The starting design is a 90-residue minibinder that lays two of its helices, helix 1 and helix 4, against a loop-rich surface of a MOSC domain-containing protein from Clostridiaceae.

Target sequence: MSRLIKIRLEDVSGNELDLKEVEVVKGGGIKGSYKKGKELLDCAVYFDEPLNPKGLCSKRYKYNILLDEKLDLKLGQIFKIGQINFEVVRKKECFKECILVQDGSYCPLRSAVFIRAIQDGVIKIGDEIKL

Starting binder sequence: GKKLKKLPQKIIDDAKVFVDRKLKEKGKDGIIEEVNDTLEFAAKKVTPDNKKKAIDKVKKILEKNGVDDDVQEEIVDFAEDALDFIEDNQ

Structure prediction before any mutation:
């Protein structure tokens, strides 16, 4: 059973925050989530912490939502976290020259998806994922 | 034999393919060359200053030509990652 296990965001001042519960906004991401002072309009979903520092992008992407199990989420797919419906609006696209792409190694950034809430609501650590 | 490209050139070529595809999908073919030229110029020798200038210019080109905000964000994010990677490997 896949569950939300971490929520992380950057505030307007650039501080990284680990949170247990957050508000999400219809058509957007986590309320109060920023990247370099710019409010984020979606949230990044990872399925594992970065495991391989040799990946080209690992230092540049940070997740907002970490799930405890890799899911094969497709562009446009609707799914639930707790009681809130989300749509997958973008998938990470990788540079062909990344060593992890070329050798087929797992990379949490390659699997990342970006989602938007279909409704206002609250999500929290422990929420179940329903496909 | 085939001409071997250095890694930074391969990365910028990937970014240009991404830009071409995204802009063609939205009927914005007419600005592809200007965006790609902006990125290629910066990619010759990436510094924090010329990276910022290139990304700001790309944002302005996209905004001026009515590219949707979501598509702008995709292009800018990918281009910024490309330039960051080139900077780290030049």
């Amino acid at each position: 059973m896949s569950r939300l296990i971490k929520i992380r965001l950057e505030d307007v001042s650039g501080n990284e925050l680990d949170l247990k519960e957050v508000e999400v906004v219809k058509g957007g991401g986590i309320k109060g989530s920023y990247k370099k002072g710019k409010e984020l309009l979606d949230c990044a979903v990872y399925f594992d912490e970065p495991l391989n520092p040799k990946g080209l992008c690992s230092k540049r992407y940070k997740y907002n939502i970490l799930l405890d199990e890799k899911l094969d989420l497709k562009l446009g797919q609707i799914f639930k976290i707790g009681q809130i419906n989300f749509e997958v609006v973008r998938k990470k696209e990788c540079f062909k020259e990344c060593i992890l792409v070329q050798d087929g190694s797992y990379c949490p950034l390659r699997s990342a998806v970006f989602i938007r809430a279909i409704q206002d609501g609250v999500i929290k650590i422990g929420d179940e994922i329903k496909l | 034999g085939k001409k071997l490209k250095k890694l930074p050139q391969k990365i910028i070529d990937d970014a240009k393919v991404f830009v071409d595809r995204k802009l063609k999908e939205k009927g914005k073919d007419g600005i592809i060359e200007e965006v790609n030229d902006t990125l290629e110029f910066a990619a010759k020798k990436v510094t924090p200053d010329n990276k910022k200038k290139a990304i700001d210019k790309v944002k302005k080109i996209l905004e001026k030509n009515g590219v949707d905000d979501d598509v702008q964000e995709e292009i800018v994010d990918f281009a910024e990652d490309a330039l960051d990677f080139i900077e780290d490997n030049q």

On helix 1, L7, K10 and I11 rest against the target's E97, D14 pairs with its K96, and F18 and R21 meet its E93. The target's F95 lies between the helices, touched by binder residues I11, F78, D81 and A82, while the binder's F85 leans on target L56. Along helix 4, a row of acidic side chains forms salt bridges with the target's R116, R90, K36 and R60.

All structures and outcomes here are computed predictions about the interface, not measurements. Each step makes one or more substitutions in the binder and is compared with the baseline, the best design up to that point.

The first step, I11->W/F78->H/D88->Q, comes out behind in the prediction. In the baseline, I11 and F78 both touch the target's F95, and D88 pairs with its R60. The variant cannot be placed on the target with confidence, so its contacts are unknown. A bulky tryptophan may crowd the interface, and glutamine lacks the charge for a salt bridge, but the three effects cannot be separated.

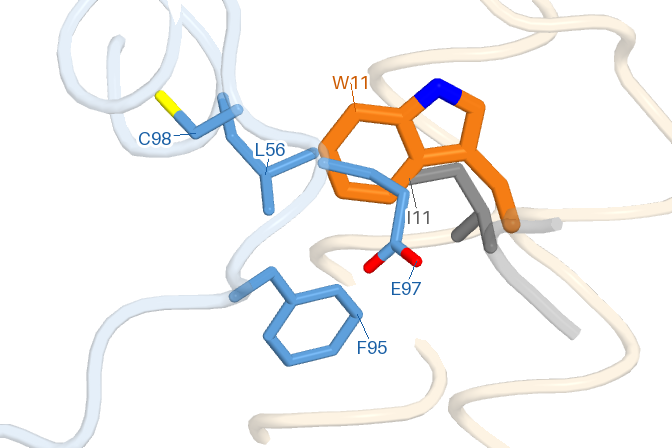
I11->W near target L56, F95, E97 and C98, with the old side chain in gray, the new one in orange and target residues in blue. The close-ups each come from a single predicted structure, whose polar contacts are dashed; only those that persist from model to model count as bonds in the text.

A82->L, on helix 4, is predicted to diminish binding. The alanine's methyl group sits directly against the target's F95. No reliable arrangement emerges for the leucine variant, but a reasonable inference is that the space beside the ring is too small for a larger side chain.

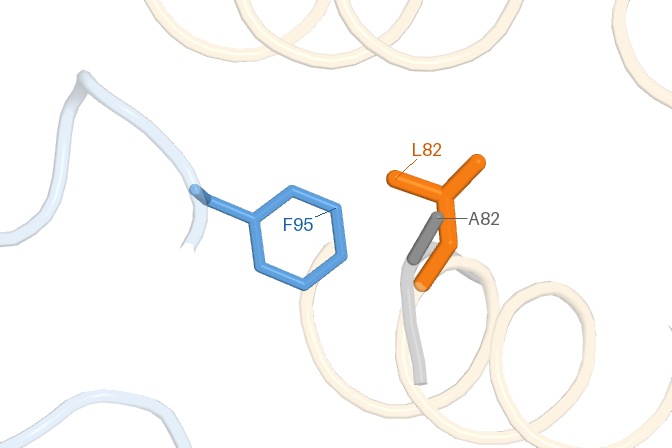
A82->L beside target F95, with the variant laid onto the earlier design's pose.

With K22->H/A82->Y/F85->W, the design falls behind in the prediction. The binder's K22 only grazes target E93, whereas A82 and F85 make nonpolar contacts with target F95 and L56, respectively. Enlarging both could hold helix 4 away from the surface, although the variant's placement is uncertain and no one substitution can be blamed.

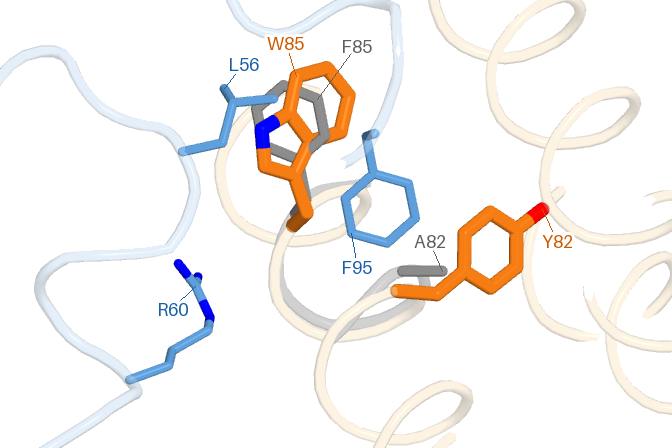
F85->W and A82->Y near target L56, R60 and F95, with the variant overlaid on the earlier pose.

I11->E, on helix 1, is expected to weaken binding. Isoleucine lies against the target's F95 and E97, so glutamate would bring a negative charge next to both an aromatic ring and another acid. That mismatch is a plausible cause, though there is no dependable model of the new complex to confirm it.

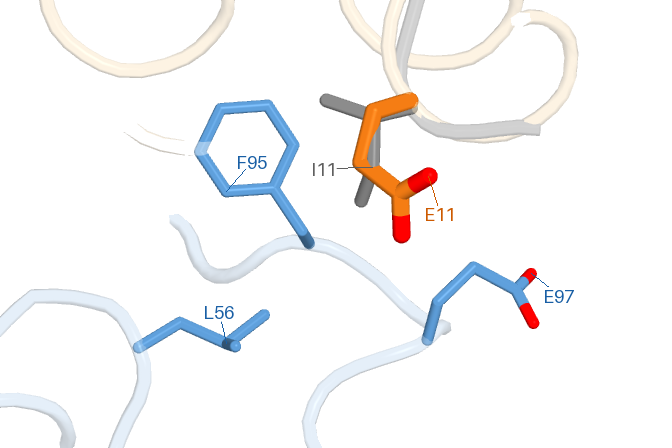
I11->E near target L56, F95 and E97, with the variant superimposed on the earlier pose.

The next step, F85->Q, trails the baseline in the prediction. Phenylalanine offers the target's L56 a broad hydrophobic face, for which a polar amide is probably a poor replacement. How the variant would sit remains unresolved.

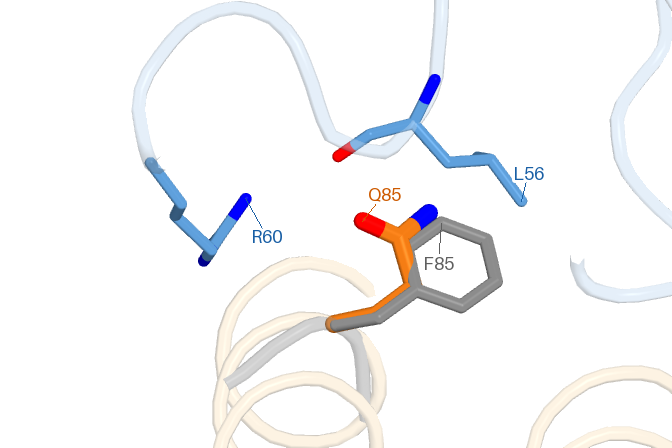
F85->Q near target L56 and R60, with the variant laid onto the earlier pose.

A82->V is predicted to diminish binding. Valine adds just two methyl groups to the alanine that touches target F95, yet the binder no longer finds a well-defined position. Together with the leucine result, this suggests a tight space, and valine's lower preference for helices may add to the cost. The starting design remains the baseline.

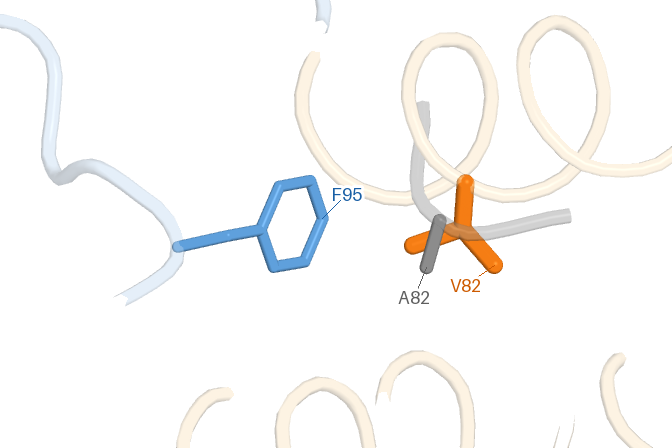
A82->V beside target F95.

D70->I comes out ahead in the prediction. Aspartate forms a salt bridge with the target's R116, while isoleucine instead settles against V89 on a target strand. R116 keeps a partner, because the binder's D69 now pairs with it, and binder E80 gains a salt bridge to target K35. The design seems to add a hydrophobic contact at little electrostatic cost. This variant becomes the baseline.

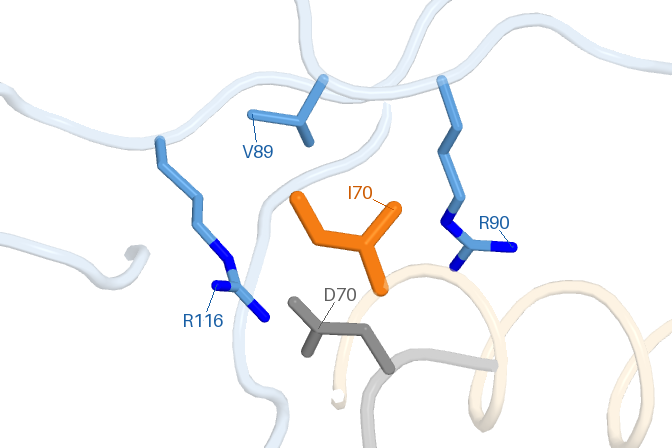
D70->I among target V89, R90 and R116.

V17->E/I70->Q/F78->Q is predicted to boost binding greatly. Where V17 has no steady contact, E17 forms a salt bridge with the target's K96. Q70 keeps the contact with target V89 and adds a hydrogen bond to R116. Q78 still touches target F95, but its amide also hydrogen-bonds to the target's K92 and the backbone of E93, which a phenyl ring cannot do.

Nearby, binder I11 reaches target L56, and binder D81 gains contact with target C57 and a salt bridge to K92, although the binder's E73 loses a salt bridge to target R90. Each new side chain finds a polar partner, so none can take sole credit. All three are carried forward in the new baseline.

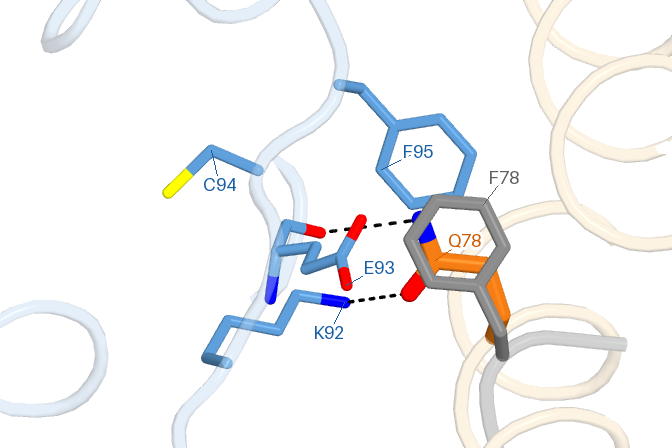
F78->Q with target K92, E93, C94 and F95.

Q78->V comes out far behind in the prediction. Short and nonpolar, valine cannot hydrogen-bond to the target's K92 or E93, and it only brushes F95. Helix 1 is affected too: I11 loses contact with target L56 and E97, and D14 loses its hydrogen bond to the target's K96 backbone. This single substitution suggests that glutamine's reach and polarity help to seat both helices.

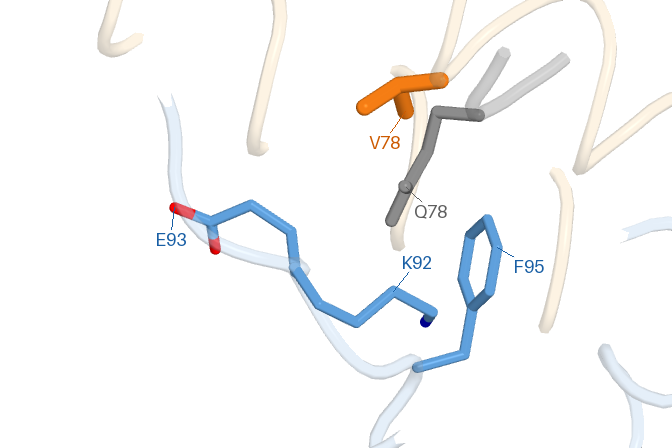
Q78->V with target K92, E93 and F95.

The combination I11->L/Q70->R/E73->H is predicted to diminish binding sharply. Leucine touches the same target residues as isoleucine, and H73 picks up contact with target L41. R70 still lies on target V89, but puts a positive charge near R116 in place of a hydrogen bond. That repulsion is a likely contributor, though it is not isolated, and a salt bridge from binder K22 to target E93 also disappears.

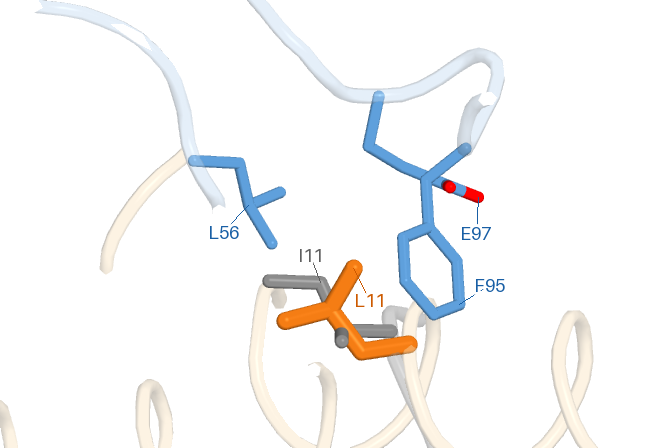
I11->L with target L56, F95 and E97.

Q78->Y lands behind the baseline in the prediction. Tyrosine rests against the target's E93 and F95, much as the original phenylalanine does, and gives up glutamine's hydrogen bonds. Filling the space with a ring apparently does not make up for leaving those polar groups without their partner.

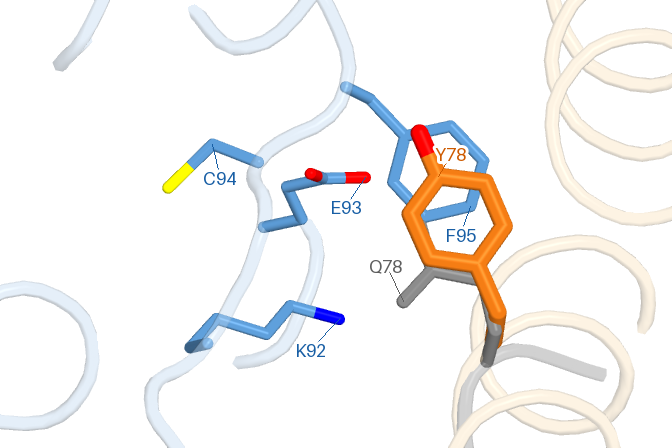
Q78->Y with target K92, E93, C94 and F95.

D84->Y is predicted to boost binding. In the baseline, D84 no longer pairs with target R60 as it does at the start, and merely skims K59. Tyrosine lies against R60, and aromatic rings generally suit arginine's flat, charged end. Binder D77 also gains contact with target Y61 and R90, and binder D81 hydrogen-bonds to Y61. This closer fit seems to outweigh the loss of salt bridges from binder K22 and E80 to target E93 and K35. Y84 joins the baseline.

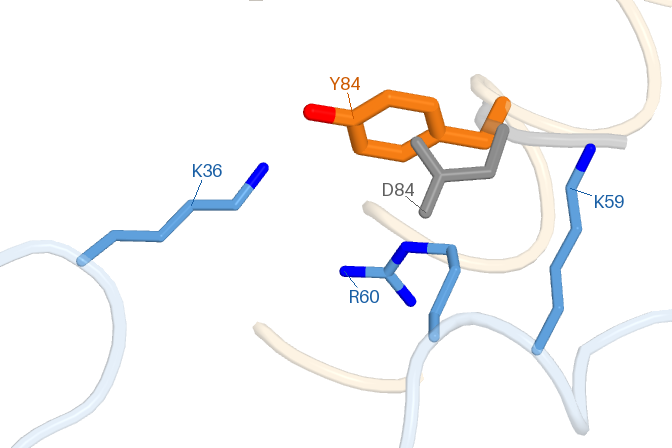
D84->Y with target K36, K59 and R60.

With D77->W, the design comes out far behind in the prediction. Aspartate fits against the target's Y61 and R90 and forms a salt bridge with the latter. Tryptophan touches target R90 and D42, but loses both the charge pairing and the Y61 contact, and binder Q70 loses its hydrogen bond to target R116. Extra surface appears to be a poor trade for a well-placed charge.

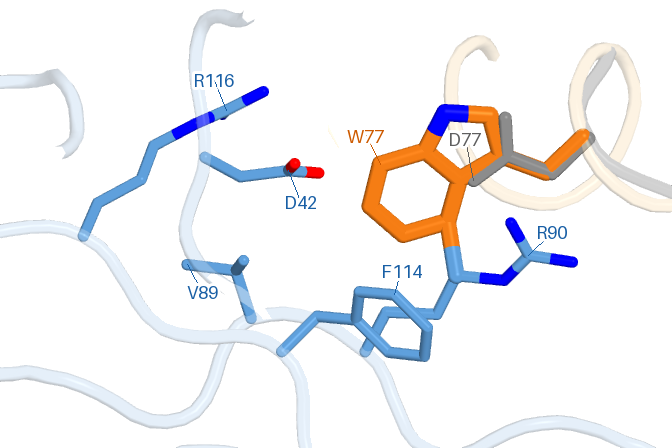
D77->W with target D42, V89, R90, F114 and R116, with the old binder laid onto the new pose.

Q78->R is expected to diminish binding greatly. Arginine preserves the contact with target F95 and the hydrogen bond to the E93 backbone, but not the bond to K92. Glutamine can both donate and accept hydrogen bonds, whereas arginine's side chain only donates and shares the lysine's charge. Valine and tyrosine also lose the link to target K92, which points to its importance.

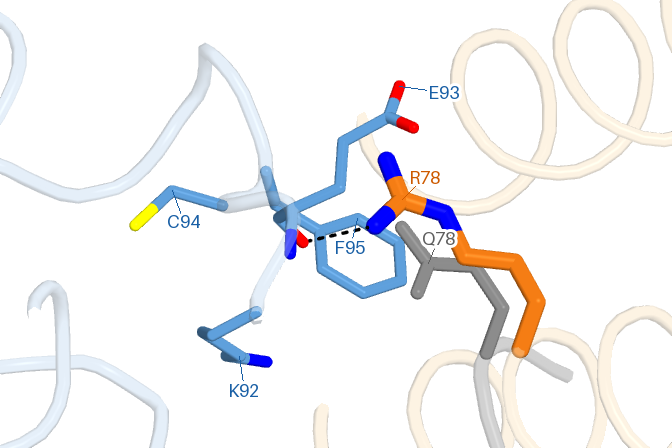
Q78->R with target K92, E93, C94 and F95.

The prediction puts F18->H/Q70->E/D77->A far behind the baseline. H18 maintains the contact with target E93, and E70 forms a salt bridge with target R116 while leaving V89. A77 hardly reaches the target's R90 and loses Y61 altogether. Removing that aspartate is a plausible main cost, but the other substitutions may share in it.

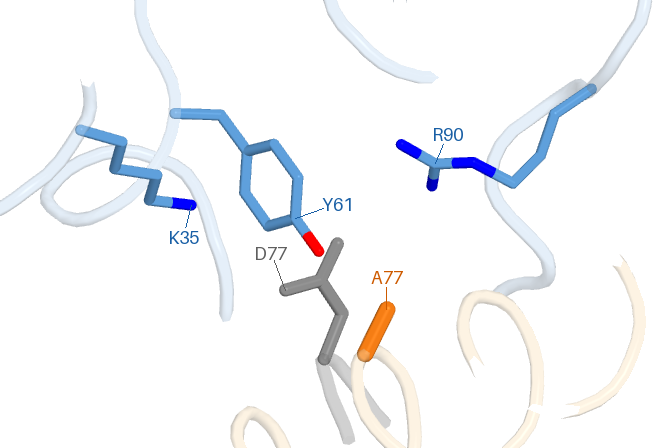
D77->A with target K35, Y61 and R90.

D14->M/R21->A/D77->N is predicted to diminish binding by a wide margin. The original side chains form salt bridges with the target's K96, E93 and R90, respectively, and D14 also hydrogen-bonds to the K96 backbone. All the replacements are neutral, and no trustworthy bound arrangement emerges. Charge pairing probably helps to position the helices, though the share of each pair is unknown.

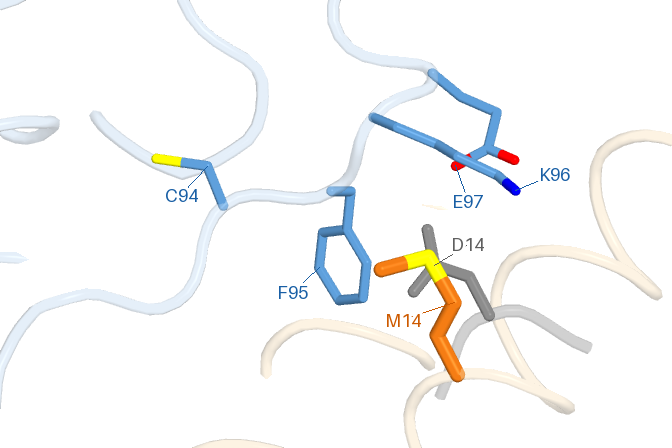
D14->M with target C94, F95, K96 and E97.

I11->V/F18->K/D77->E comes out behind in the prediction. Valine keeps isoleucine's partners, and K18 adds a hydrogen bond to the backbone of target C94. E77 retains the salt bridge to target R90 but loses the close fit against it and Y61. Elsewhere, binder D14 loses its salt bridge to target K96, and binder Q78 its contact with target F95. With gains and losses mixed, the contacts single out no cause.

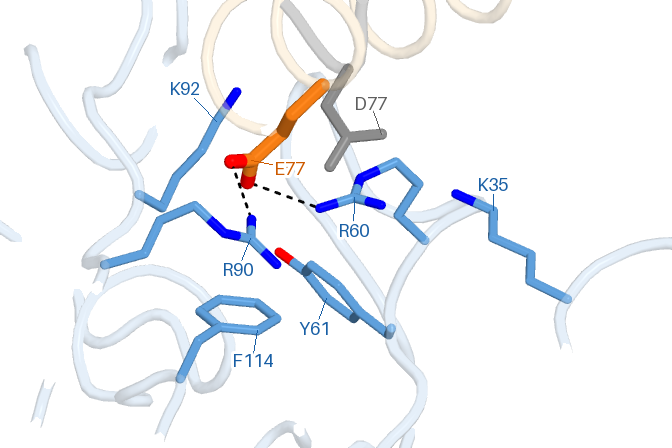
D77->E with target K35, R60, Y61, R90, K92 and F114.

For D77->Y, the predicted loss of binding is large. Tyrosine lies against the target's R90 but cannot form a salt bridge with it. Binder E74 also loses contact with R90, and binder D88 its pairing with target K59. The same exchange is favored at position 84, perhaps because that aspartate is hardly engaged, whereas this one is closely paired.

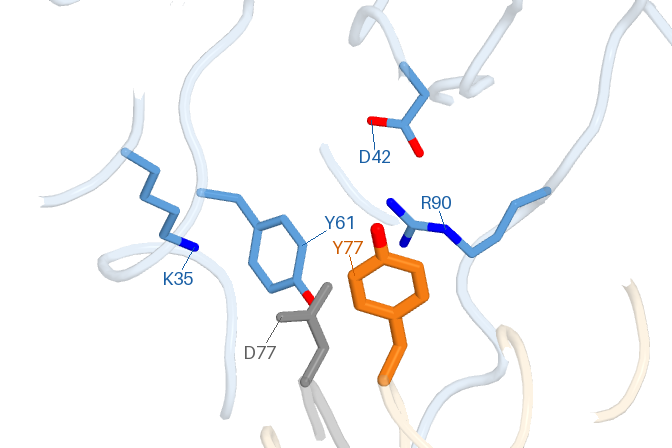
D77->Y with target K35, D42, Y61 and R90.

D81->E falls far behind in the prediction. Glutamate still touches the target's C57, Y61 and F95 and pairs with R60, but loses the salt bridge to K92 and the hydrogen bond to Y61. The binder's D77 also loses its packing against target Y61 and R90. Since the charge is unchanged, the extra methylene probably moves the carboxylate out of a closely fitted network.

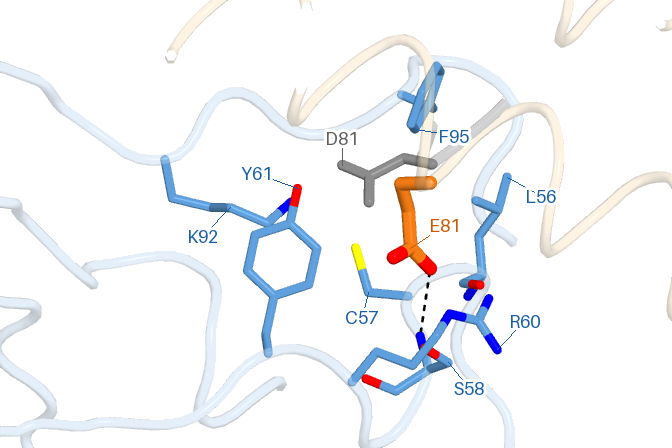
D81->E with target L56, C57, S58, R60, Y61, K92 and F95.

The best design overall is therefore the baseline carrying V17->E/D70->Q/F78->Q/D84->Y relative to the start. It comes out far ahead of the starting design in the prediction, and its interface is modelled with confidence.

Final binder sequence: GKKLKKLPQKIIDDAKEFVDRKLKEKGKDGIIEEVNDTLEFAAKKVTPDNKKKAIDKVKKILEKNGVDDQVQEEIVDQAEDALYFIEDNQ

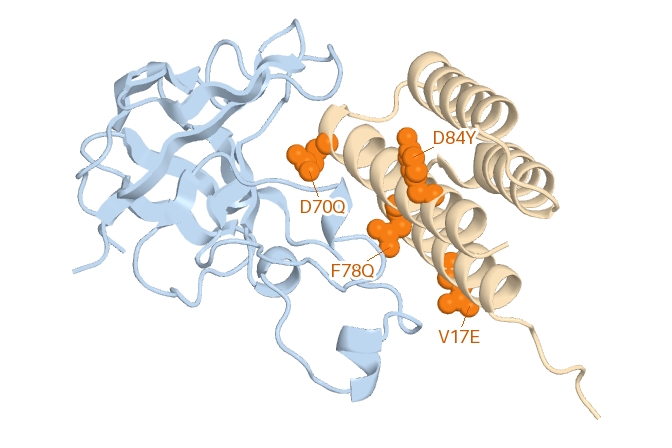
The whole final complex, with the target in pale blue, the binder in pale orange and the side chains that differ from the start as orange spheres.

Against this target, the predictions favor a binder with precisely sized polar side chains in the middle of helix 4. Aspartate at 77 pairs with the target's R90, aspartate at 81 links its R60, Y61 and K92, and glutamine at 78 connects its K92 with the E93 backbone. Beside this network they favor a nonpolar patch over target F95 and L56, made of isoleucine at 11, a small alanine at 82 and phenylalanine at 85. Tyrosine at 84 adds a ring against target R60.

Toward the edges, the preferred design has glutamine at 70, touching both V89 and R116 of the target. On helix 1, it has acids at 14 and 17 for target K96 and arginine at 21 for target E93. The evidence for these choices comes from combined substitutions and is less certain.

The predictions argue against enlarging position 82, putting an acid at 11 or a polar amide at 85, and probably against a positive charge at 70. They also disfavor removing the charge at 77 or giving up the amide at 78, and at 81 even a longer acid is a poor substitute for aspartate.